Tuning a nanobody against NusB

The target was the transcription antitermination factor NusB from Erysipelothrix sp., with this sequence: MIRQNERENAMIYLYQMLVKAEAKIEDILGDDGLLSDDFSGVIDNVLENIRNYRTLLDQQLIDWTFERLGFIEQAILLLALAEQKVLDTPKSVIIDEAIILSKKFSDEDSYKLVNATLDKVIQ

The starting binder was a nanobody of 119 residues: QVQLQESGGGLVQAGGSLRLSCAASGITINNNQLAWYRQTPGKQRERIAIITLIGIPEYVDSVKGRFTISRDDAKNTMYLQMNSLIPEDTAVYYCNLEVFTRGGVDEFWGRGTQVTVSS

Predicted structure:
């Protein structure tokens, strides 16, 4: 529950940053105290590796490209890859939590794509 | 200490081509948002091409199909290949770098290079 809230806040933060980058919006919505220390490090890792992570995800997406995904799906997938690198979170937990985020914030069937993609990309 | 320096501008006949370069120092360009803007006298600076944060090139309609933004990470340089130039492309062209951190977005600009397209 507490770790799930931290992960949710990190996903929302990353989503907002992706939206702002696309729209060139300068108003940064709050990360003041919403990001845990662990997930602040995860967000830093996303920003340092974002293009490499897109390339990896593009290789595993079926009938889609990463940029065609909605920003929520992009944020979920990027966060999952970075959490694997930064935190020692087991693969099964990363995937299960990404599916929970997908069901809560995205289209009804998006979790199938998230599950299939992460199963192939995460070691 | 971040510096951006454009080169490759000049005078070209309509229908011709130019390649603009933007060399960066003090920062690597790899995972940053990169853009080209242009400005004619008396008008606002217009973003015409961008490599987005996730690495996807995008263009405004007026240059799509004629201009190509690219980068060379080894040279820490981005480019704008401009083909099929028309007199309306005459402007000062600026390169732009945006660095996204948890603390916000840092923005850097080059000094600009003049492109003049003669009819």
């Amino acid at each position: 529950m507490i770790r799930q809230n931290e992960r949710e806040n990190a996903m929302i933060y990353l989503y907002q940053m992706l939206v702002k980058a696309e729209a060139k919006i300068e108003d940064i919505l709050g990360d003041d105290g919403l990001l845990s220390d662990d997930f602040s490090g995860v967000i830093d890792n996303v920003l340092e590796n974002i293009r490499n992570y897109r390339t990896l995800l593009d290789q595993q997406l079926i009938d889609w490209t990463f940029e065609r995904l909605g920003f929520i799906e992009q944020a979920i997938l990027l966060l999952a890859l970075a959490e694997q690198k930064v935190l020692d979170t087991p693969k099964s937990v990363i995937i299960d939590e990404a599916i929970i985020l997908s069901k809560k914030f995205s289209d009804e069937d998006s979790y199938k794509l998230v599950n299939a993609t992460l199963d192939k990309v995460i070691q | 200490q971040v510096q951006l320096q454009e080169s490759g501008g000049g005078l070209v006949q309509a229908g011709g081509s130019l390649r603009l370069s933007c060399a960066a120092s003090g920062i690597t360009i790899n995972n940053n948002q990169l853009a080209w803007y242009r400005q004619t006298p008396g008008k606002q600076r217009e973003r015409i091409a961008i490599i987005t944060l996730i690495g996807i090139p995008e263009y405004v309609d007026s240059v799509k199909g004629r201009f190509t933004i690219s980068r060379d990470d080894a040279k820490n340089t981005m480019y704008l290949q401009m083909n099929s130039l028309i007199p309306e492309d005459t402007a000062v062209y600026y390169c732009n770098l945006e660095v996204f951190t948890r603390g916000g977005v840092d923005e850097f600009w080059g000094r600009g290079t003049q492109v003049t397209v003669s009819s």

The site was mostly helical. Target residues Met17, Leu47, Ile50 and Phe66 offered hydrophobic surface, with acidic Asp44 and basic Arg51 and Arg54 among the charged groups. The nanobody's CDR3 lay against target Tyr13, Met17 and Asp44, its CDR1 reached Glu48, and its CDR2 stretched from Ala21 to Glu67. Numbering runs sequentially along each chain, without an antibody scheme, and mutations always refer to the binder.

All structures and effects here were computed, by comparing predicted interfaces, and none was measured. Each step was built on the current lead, the best design up to that point.

The first step was Val99Lys/Arg102Ser, in CDR3. Val99 had no steady contact, while Arg102 lay against target Tyr13, Ser40, Ile43 and Asp44, forming a salt bridge with the last. When binding was modelled, the result was a gain over the starting design, and this variant became the current lead. Lys99 stayed clear of the target. Ser102 kept a backbone hydrogen bond to Tyr13 and bonded to Asp44 through both backbone and side chain. A small hydroxyl may have fitted here better than a long cation, though the two mutations were never separated.

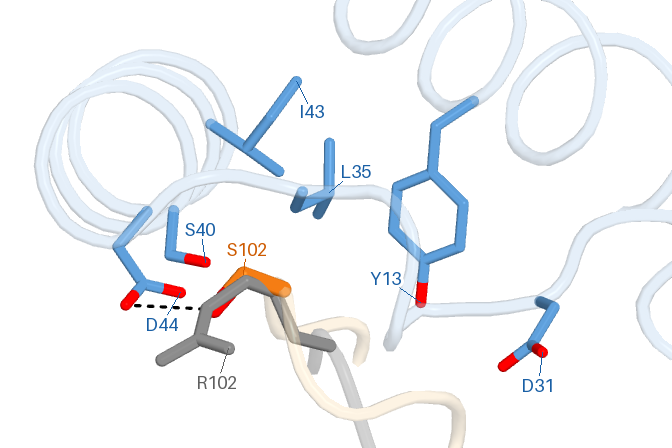
Arg102Ser beside target Tyr13, Ser40, Ile43 and Asp44, with the old side chain gray, the new one orange and target residues blue. In every panel, a dashed line is a polar contact in that particular model; the text counts only contacts that most of the models share.

Next came Ile51Tyr, at a CDR2 position with no lasting target contact. Once it was introduced, the predicted interaction persisted about unaltered, and the lead stayed. Tyr51 found no partner either, which probably explains why the extra bulk mattered so little.

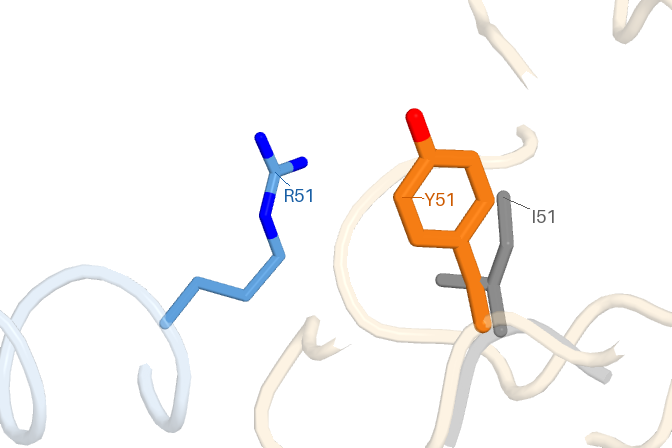
Ile51Tyr, shown with target Arg51.

Ile51Gln/Phe100Arg changed the same position along with CDR3's Phe100, which rested on target Met17, Ala21 and Leu47. Were the lead to take on this pair, the expected result would be little change in binding, so it was not adopted. Gln51 made no steady contact. Arg100 still lay on Met17 and Leu47, and added hydrogen bonds to the target backbone at Met17, Lys20 and Ala21. Its long aliphatic stem and polar tip may together have compensated for the ring.

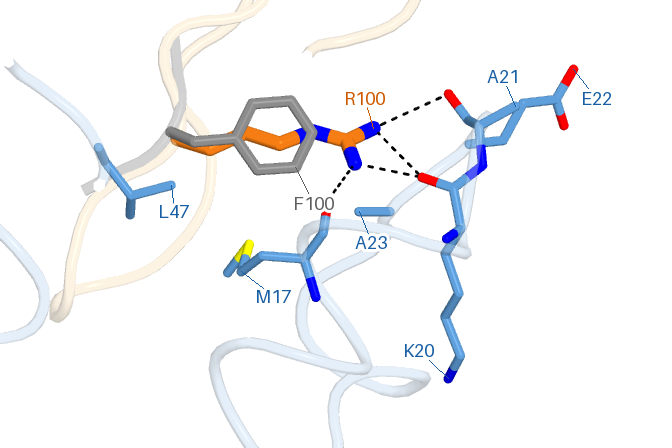
Phe100Arg near target Met17, Lys20, Ala21 and Leu47.

In Asn31Trp/Thr52Tyr, the CDR1 asparagine had been hydrogen-bonded to the backbone of target Glu48, and the CDR2 threonine had no regular partner. Relative to the current lead, predicted binding deteriorated sharply. Trp31 retained the bond to Glu48, and Tyr52 reached target Ala21 and Glu22, while binder Ile56 left target Arg54. These contacts hardly explain so large a drop, although two big rings may have been difficult to accommodate.

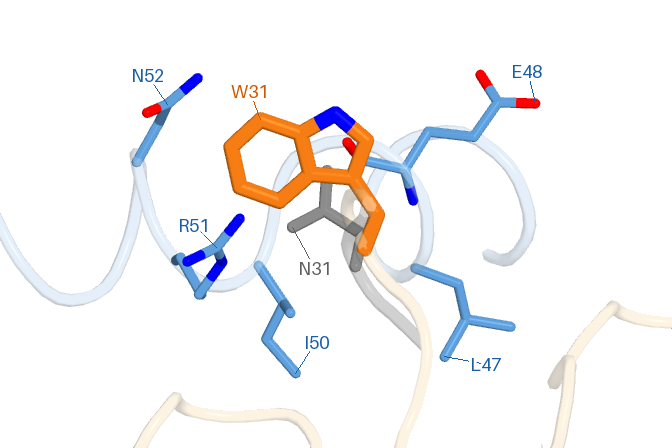
Asn31Trp beside target Glu48, Ile50 and Arg51.

Leu53Ser replaced a CDR2 leucine nestled against target Ala21 and Ile50. The modelled interaction suffered badly, and the variant could not be placed on the target with confidence. There were thus no new contacts to read, but a short polar side chain would plausibly leave that hydrophobic patch unfilled.

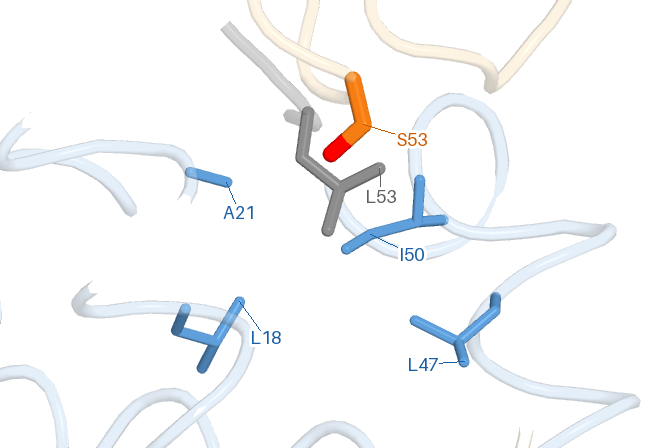
Leu53Ser among target Leu18, Ala21, Leu47 and Ile50.

Its neighbor was changed in Ile54Glu. The isoleucine touched target Ile50, Phe66 and Glu67, and its backbone bonded to Arg54. The computed result was a loss relative to the current lead. Glu54 preserved the backbone bond and lay against target Leu18, Ile50 and Arg54, but gave up Phe66 and Glu67. A carboxylate was probably a poor substitute for hydrocarbon here, and it formed no salt bridge in return.

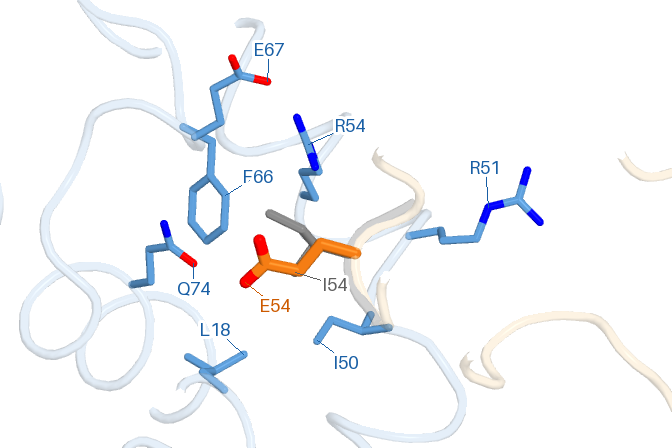
Ile54Glu with target Ile50, Arg54, Phe66 and Glu67.

Asn31Tyr/Thr101Ile altered the asparagine bonded to target Glu48 and a CDR3 threonine that only grazed target Tyr13, Met17, Asp44 and Leu47. With both introduced, the predicted interaction weakened greatly, and no reliable binding pose emerged. A ring at binder position 31 had again accompanied a large loss, but the isoleucine could equally have been responsible.

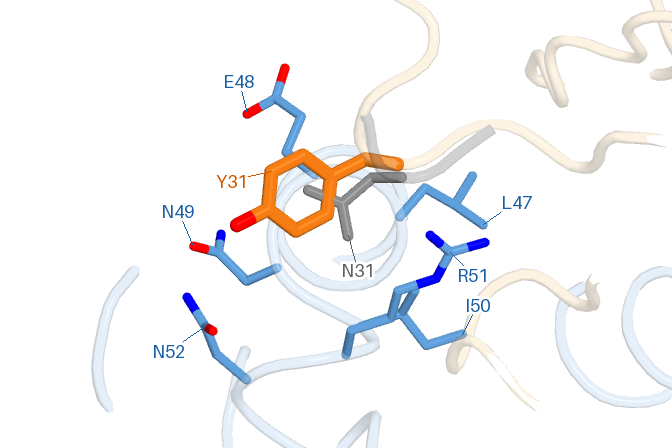
Asn31Tyr, laid onto the earlier design's pose, near target Glu48, Asn49 and Arg51.

Ile51Leu returned to the CDR2 isoleucine that had no steady partner. Were the binder to adopt it, the model anticipated essentially no change in binding, and the lead was kept. Leucine also stayed out of contact, so this position appeared to tolerate quite different side chains.

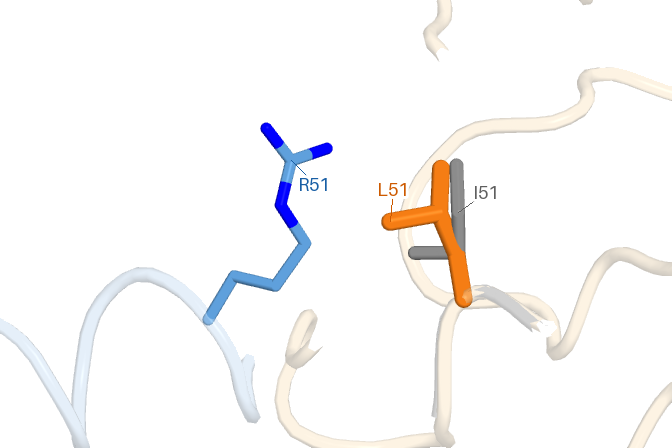
Ile51Leu, shown with target Arg51.

Leu53Trp/Phe100Val enlarged the residue on target Ala21 and Ile50 and shrank the one on Met17, Ala21 and Leu47. Against the current lead, computed binding deteriorated severely, leaving no trustworthy pose. Tryptophan may have overfilled a space suited to leucine, valine may have been too short for its patch, or both.

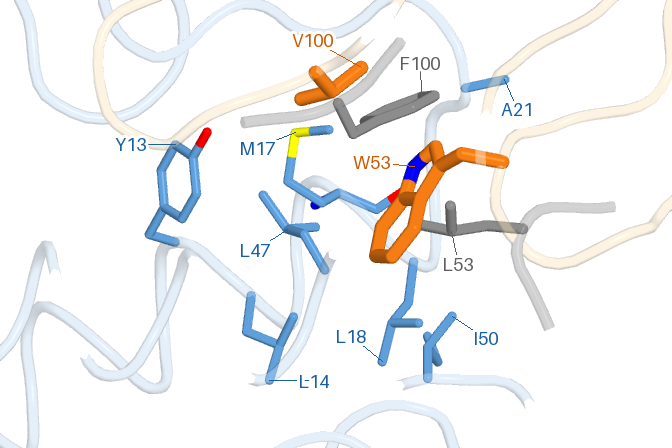
Leu53Trp/Phe100Val with target Met17, Ala21, Leu47 and Ile50.

Asn30Ile/Gly103Arg involved a CDR1 asparagine without a steady contact and a CDR3 glycine that brushed target Tyr13 and Asp32. The predicted interaction benefited, and the pair was carried forward in a new lead. Ile30 lightly touched target Arg51, and Arg103 remained as peripheral as the glycine. Binder Asn31, however, gained contact with target Asn49 and a hydrogen bond to the backbone of target Ile50. The benefit may have come indirectly, from better seating of CDR1, but neither mutation can be credited alone.

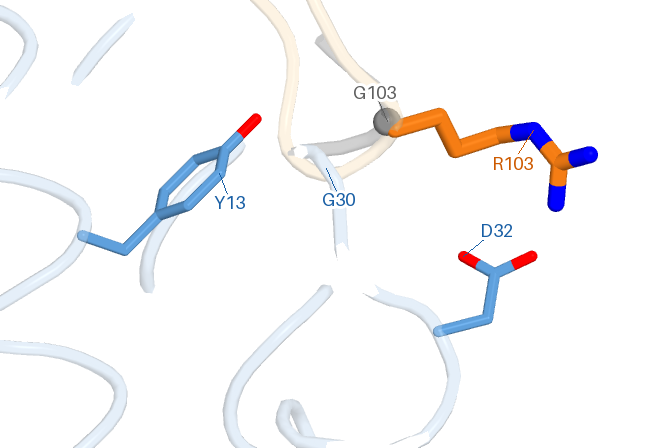
Gly103Arg near target Tyr13, Gly30 and Asp32.

Asn31His/Glu98Trp followed. Asn31 now bonded to the target backbone at Glu48, Ile50 and Arg51, whereas Glu98, in CDR3, had no consistent contact. Modelling gave a loss relative to the current lead. His31 kept the bonds to Glu48 and Arg51 but lost the one to Ile50, and Trp98 reached target Glu26. The compact amide may have matched this stretch of backbone better than a ring, although every replacement of Asn31 came with a second mutation.

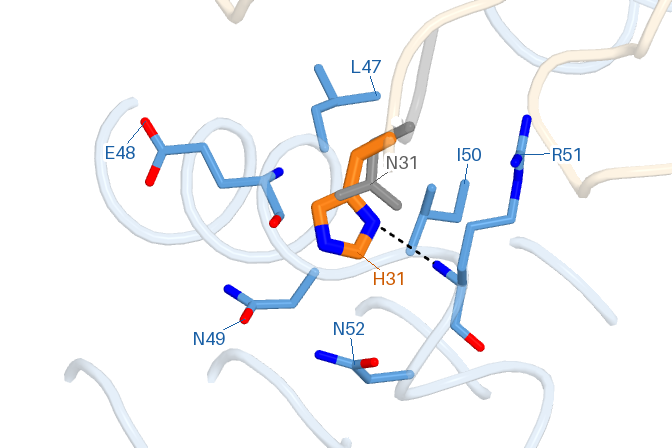
Asn31His beside target Glu48, Asn49, Ile50 and Arg51.

Both mutations of Phe100Tyr/Arg103Ile lay in CDR3, where the phenylalanine covered target Met17 and Leu47 and the arginine skimmed Tyr13 and Asp32. Once they were made, the predicted interaction weakened. Tyr100 held the same partners and added Ala21, while Ile103 only grazed Tyr13. The contacts offered no clear explanation.

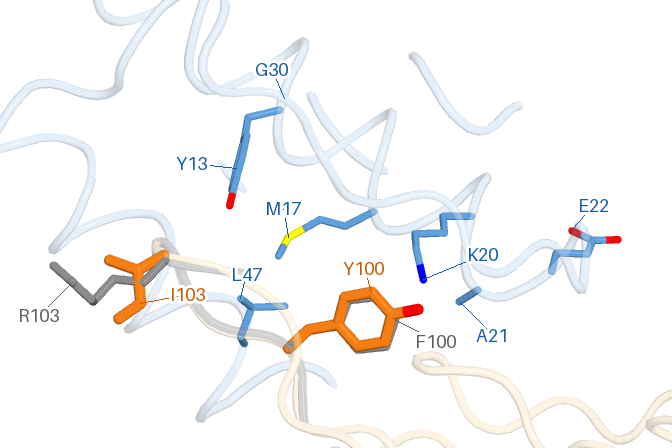
Phe100Tyr/Arg103Ile with target Tyr13, Met17, Ala21 and Leu47.

Gly55Glu put a side chain on a CDR2 residue that had only just touched target Arg54. Were the lead to take it on, the computed result would be an improvement in binding, and so this variant became the current lead. Glu55 formed salt bridges with target Arg51 and Arg54. That charge pairing probably outweighed the contacts that binder Asn31 and Ile54 lost around target Asn49 and Ile50. The acid that had been unhelpful in place of Ile54 thus suited the very next position.

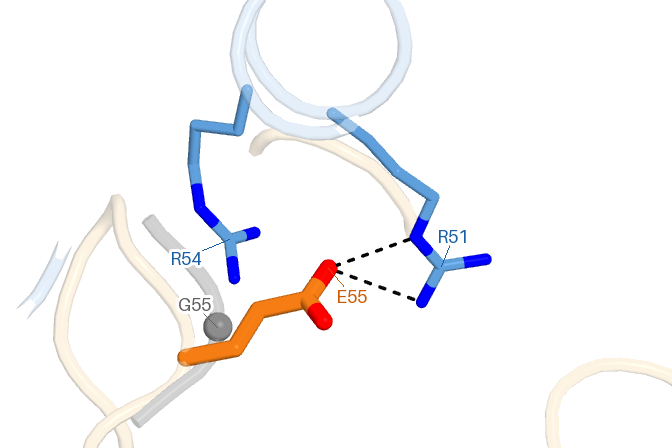
Gly55Glu with target Arg51 and Arg54.

In Thr52Asn/Ser102Gly, the threonine had by now settled against target Lys20, and the serine bonded to Tyr13 and Asp44 while touching Ser40 and Ile43. Relative to the current lead, expected binding deteriorated. Asn52 had no steady contact, and Gly102 retained only a backbone bond to Asp44. Both mutations removed contacts, and a new salt bridge from binder Arg103 to target Asp37 apparently did not make up for them.

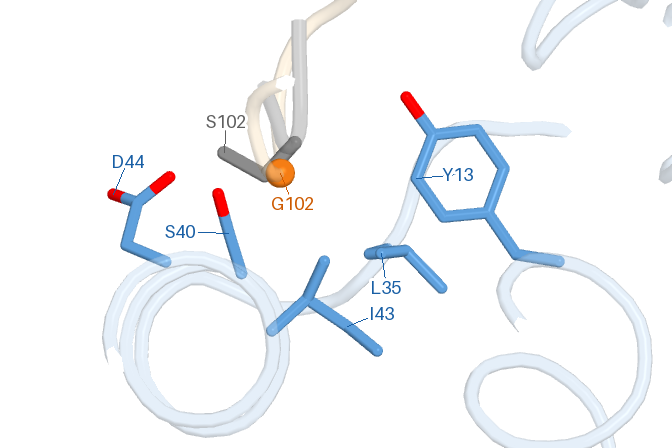
Ser102Gly near target Tyr13, Ser40, Ile43 and Asp44.

Thr101Asp/Gly104Phe changed two CDR3 residues whose backbones both bonded to target Tyr13. The modelled interaction suffered heavily. Asp101 kept its bond but brought a negative charge close to target Asp44, and Phe104 lost steady contact altogether. Charge repulsion and the loss of glycine's flexibility were both plausible causes.

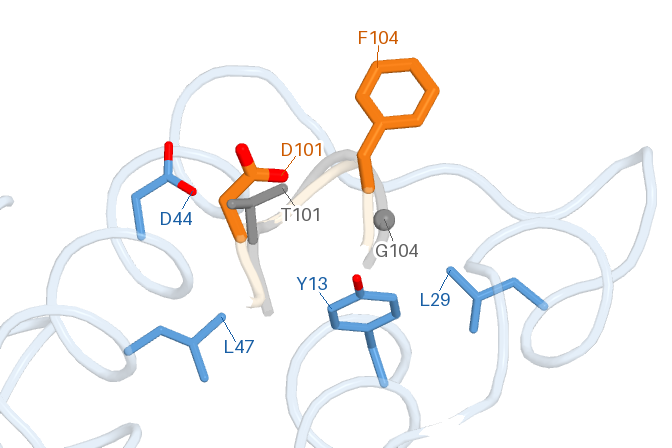
Thr101Asp/Gly104Phe with target Tyr13, Leu29, Asp44 and Leu47.

Ile54Thr/Arg103Gly shortened the isoleucine lying on target Arg54, Phe66 and Glu67, and removed an arginine at the fringe of Tyr13 and Asp44. The prediction was a loss relative to the current lead. Thr54 held on to Arg54 but, like the earlier glutamate, let go of Phe66 and Glu67, while Gly103 only brushed Tyr13. The lost packing was a likely contributor, though removing the arginine may also have mattered.

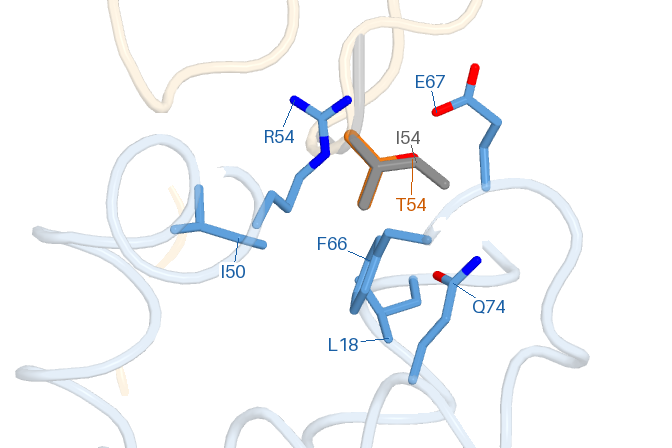
Ile54Thr with target Arg54, Phe66 and Glu67.

Ile50Leu/Ser102Asp paired a CDR2 residue in faint contact with target Lys20 and the serine bonded to Tyr13 and Asp44. With these introduced, the computed interaction weakened. Leu50 only skirted target Ala21. Asp102 gained a hydrogen bond to target Ser40 but lost those to Asp44, which it now faced with a like charge. That repulsion seemed the likelier cause, though it was not tested alone.

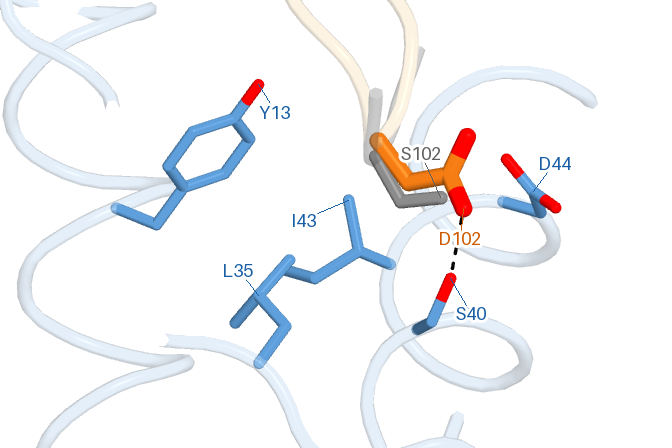
Ser102Asp beside target Tyr13, Ser40, Ile43 and Asp44.

Phe100Gln replaced the ring that now spanned target Met17, Ile25 and Leu47. Were the binder to take it on, the predicted result would be a loss of binding, so the lead stood. Gln100 still touched Met17 and Leu47 but no longer reached Ile25. It probably offered too little nonpolar surface, and it lacked the backbone hydrogen bonds that arginine had made from here.

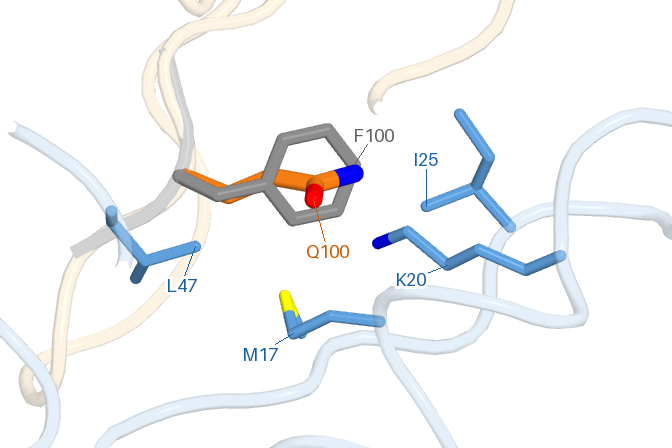
Phe100Gln with target Met17, Ile25 and Leu47.

The best design overall carried Asn30Ile/Gly55Glu/Val99Lys/Ser102 in place of Arg102, together with Gly103Arg. It was predicted to bind far better than the starting nanobody, with a confidently modelled interface, and its sequence was: QVQLQESGGGLVQAGGSLRLSCAASGITIINNQLAWYRQTPGKQRERIAIITLIEIPEYVDSVKGRFTISRDDAKNTMYLQMNSLIPEDTAVYYCNLEKFTSRGVDEFWGRGTQVTVSS

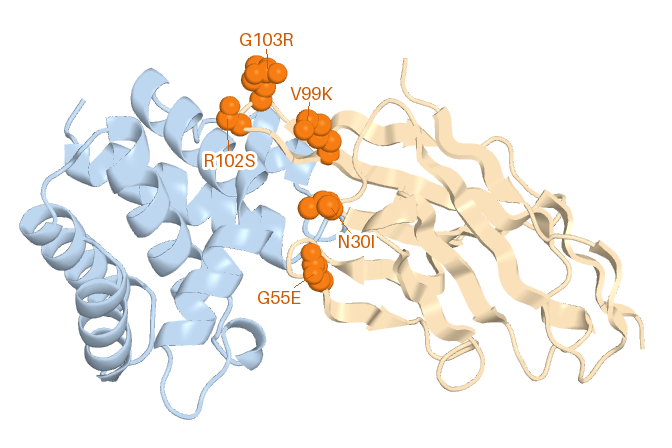
The final complex, with the target pale blue, the binder pale orange and the side chains that differ from the start as orange spheres.

So what did this target want from a binder? In CDR2, the predictions favored an acid at position 55, facing target Arg51 and Arg54, next to a hydrophobic isoleucine at 54 that reached target Phe66. They also favored leucine at 53 over serine or tryptophan, although it was not among the final model's steady contacts. Binder position 51 was permissive.

In CDR3, they favored a large side chain at 100 over target Met17 and Leu47, with phenylalanine retained and arginine apparently tolerated. A small, neutral hydrogen-bonding residue at 102 suited target Asp44, and Thr101 and Gly104 bonded to target Tyr13 through their backbones. In CDR1, they favored asparagine at 31 against the target backbone around Glu48. Ile30, Lys99 and Arg103 arrived in favorable pairs, but their individual worth remained unknown.

The predictions argued against polar replacements at binder positions 53 and 54 and against glutamine at 100. With less certainty, because those mutations came in pairs, they also disfavored rings at 31, bulk at 104, and acids at 101 or 102, where they would meet the target's Asp44.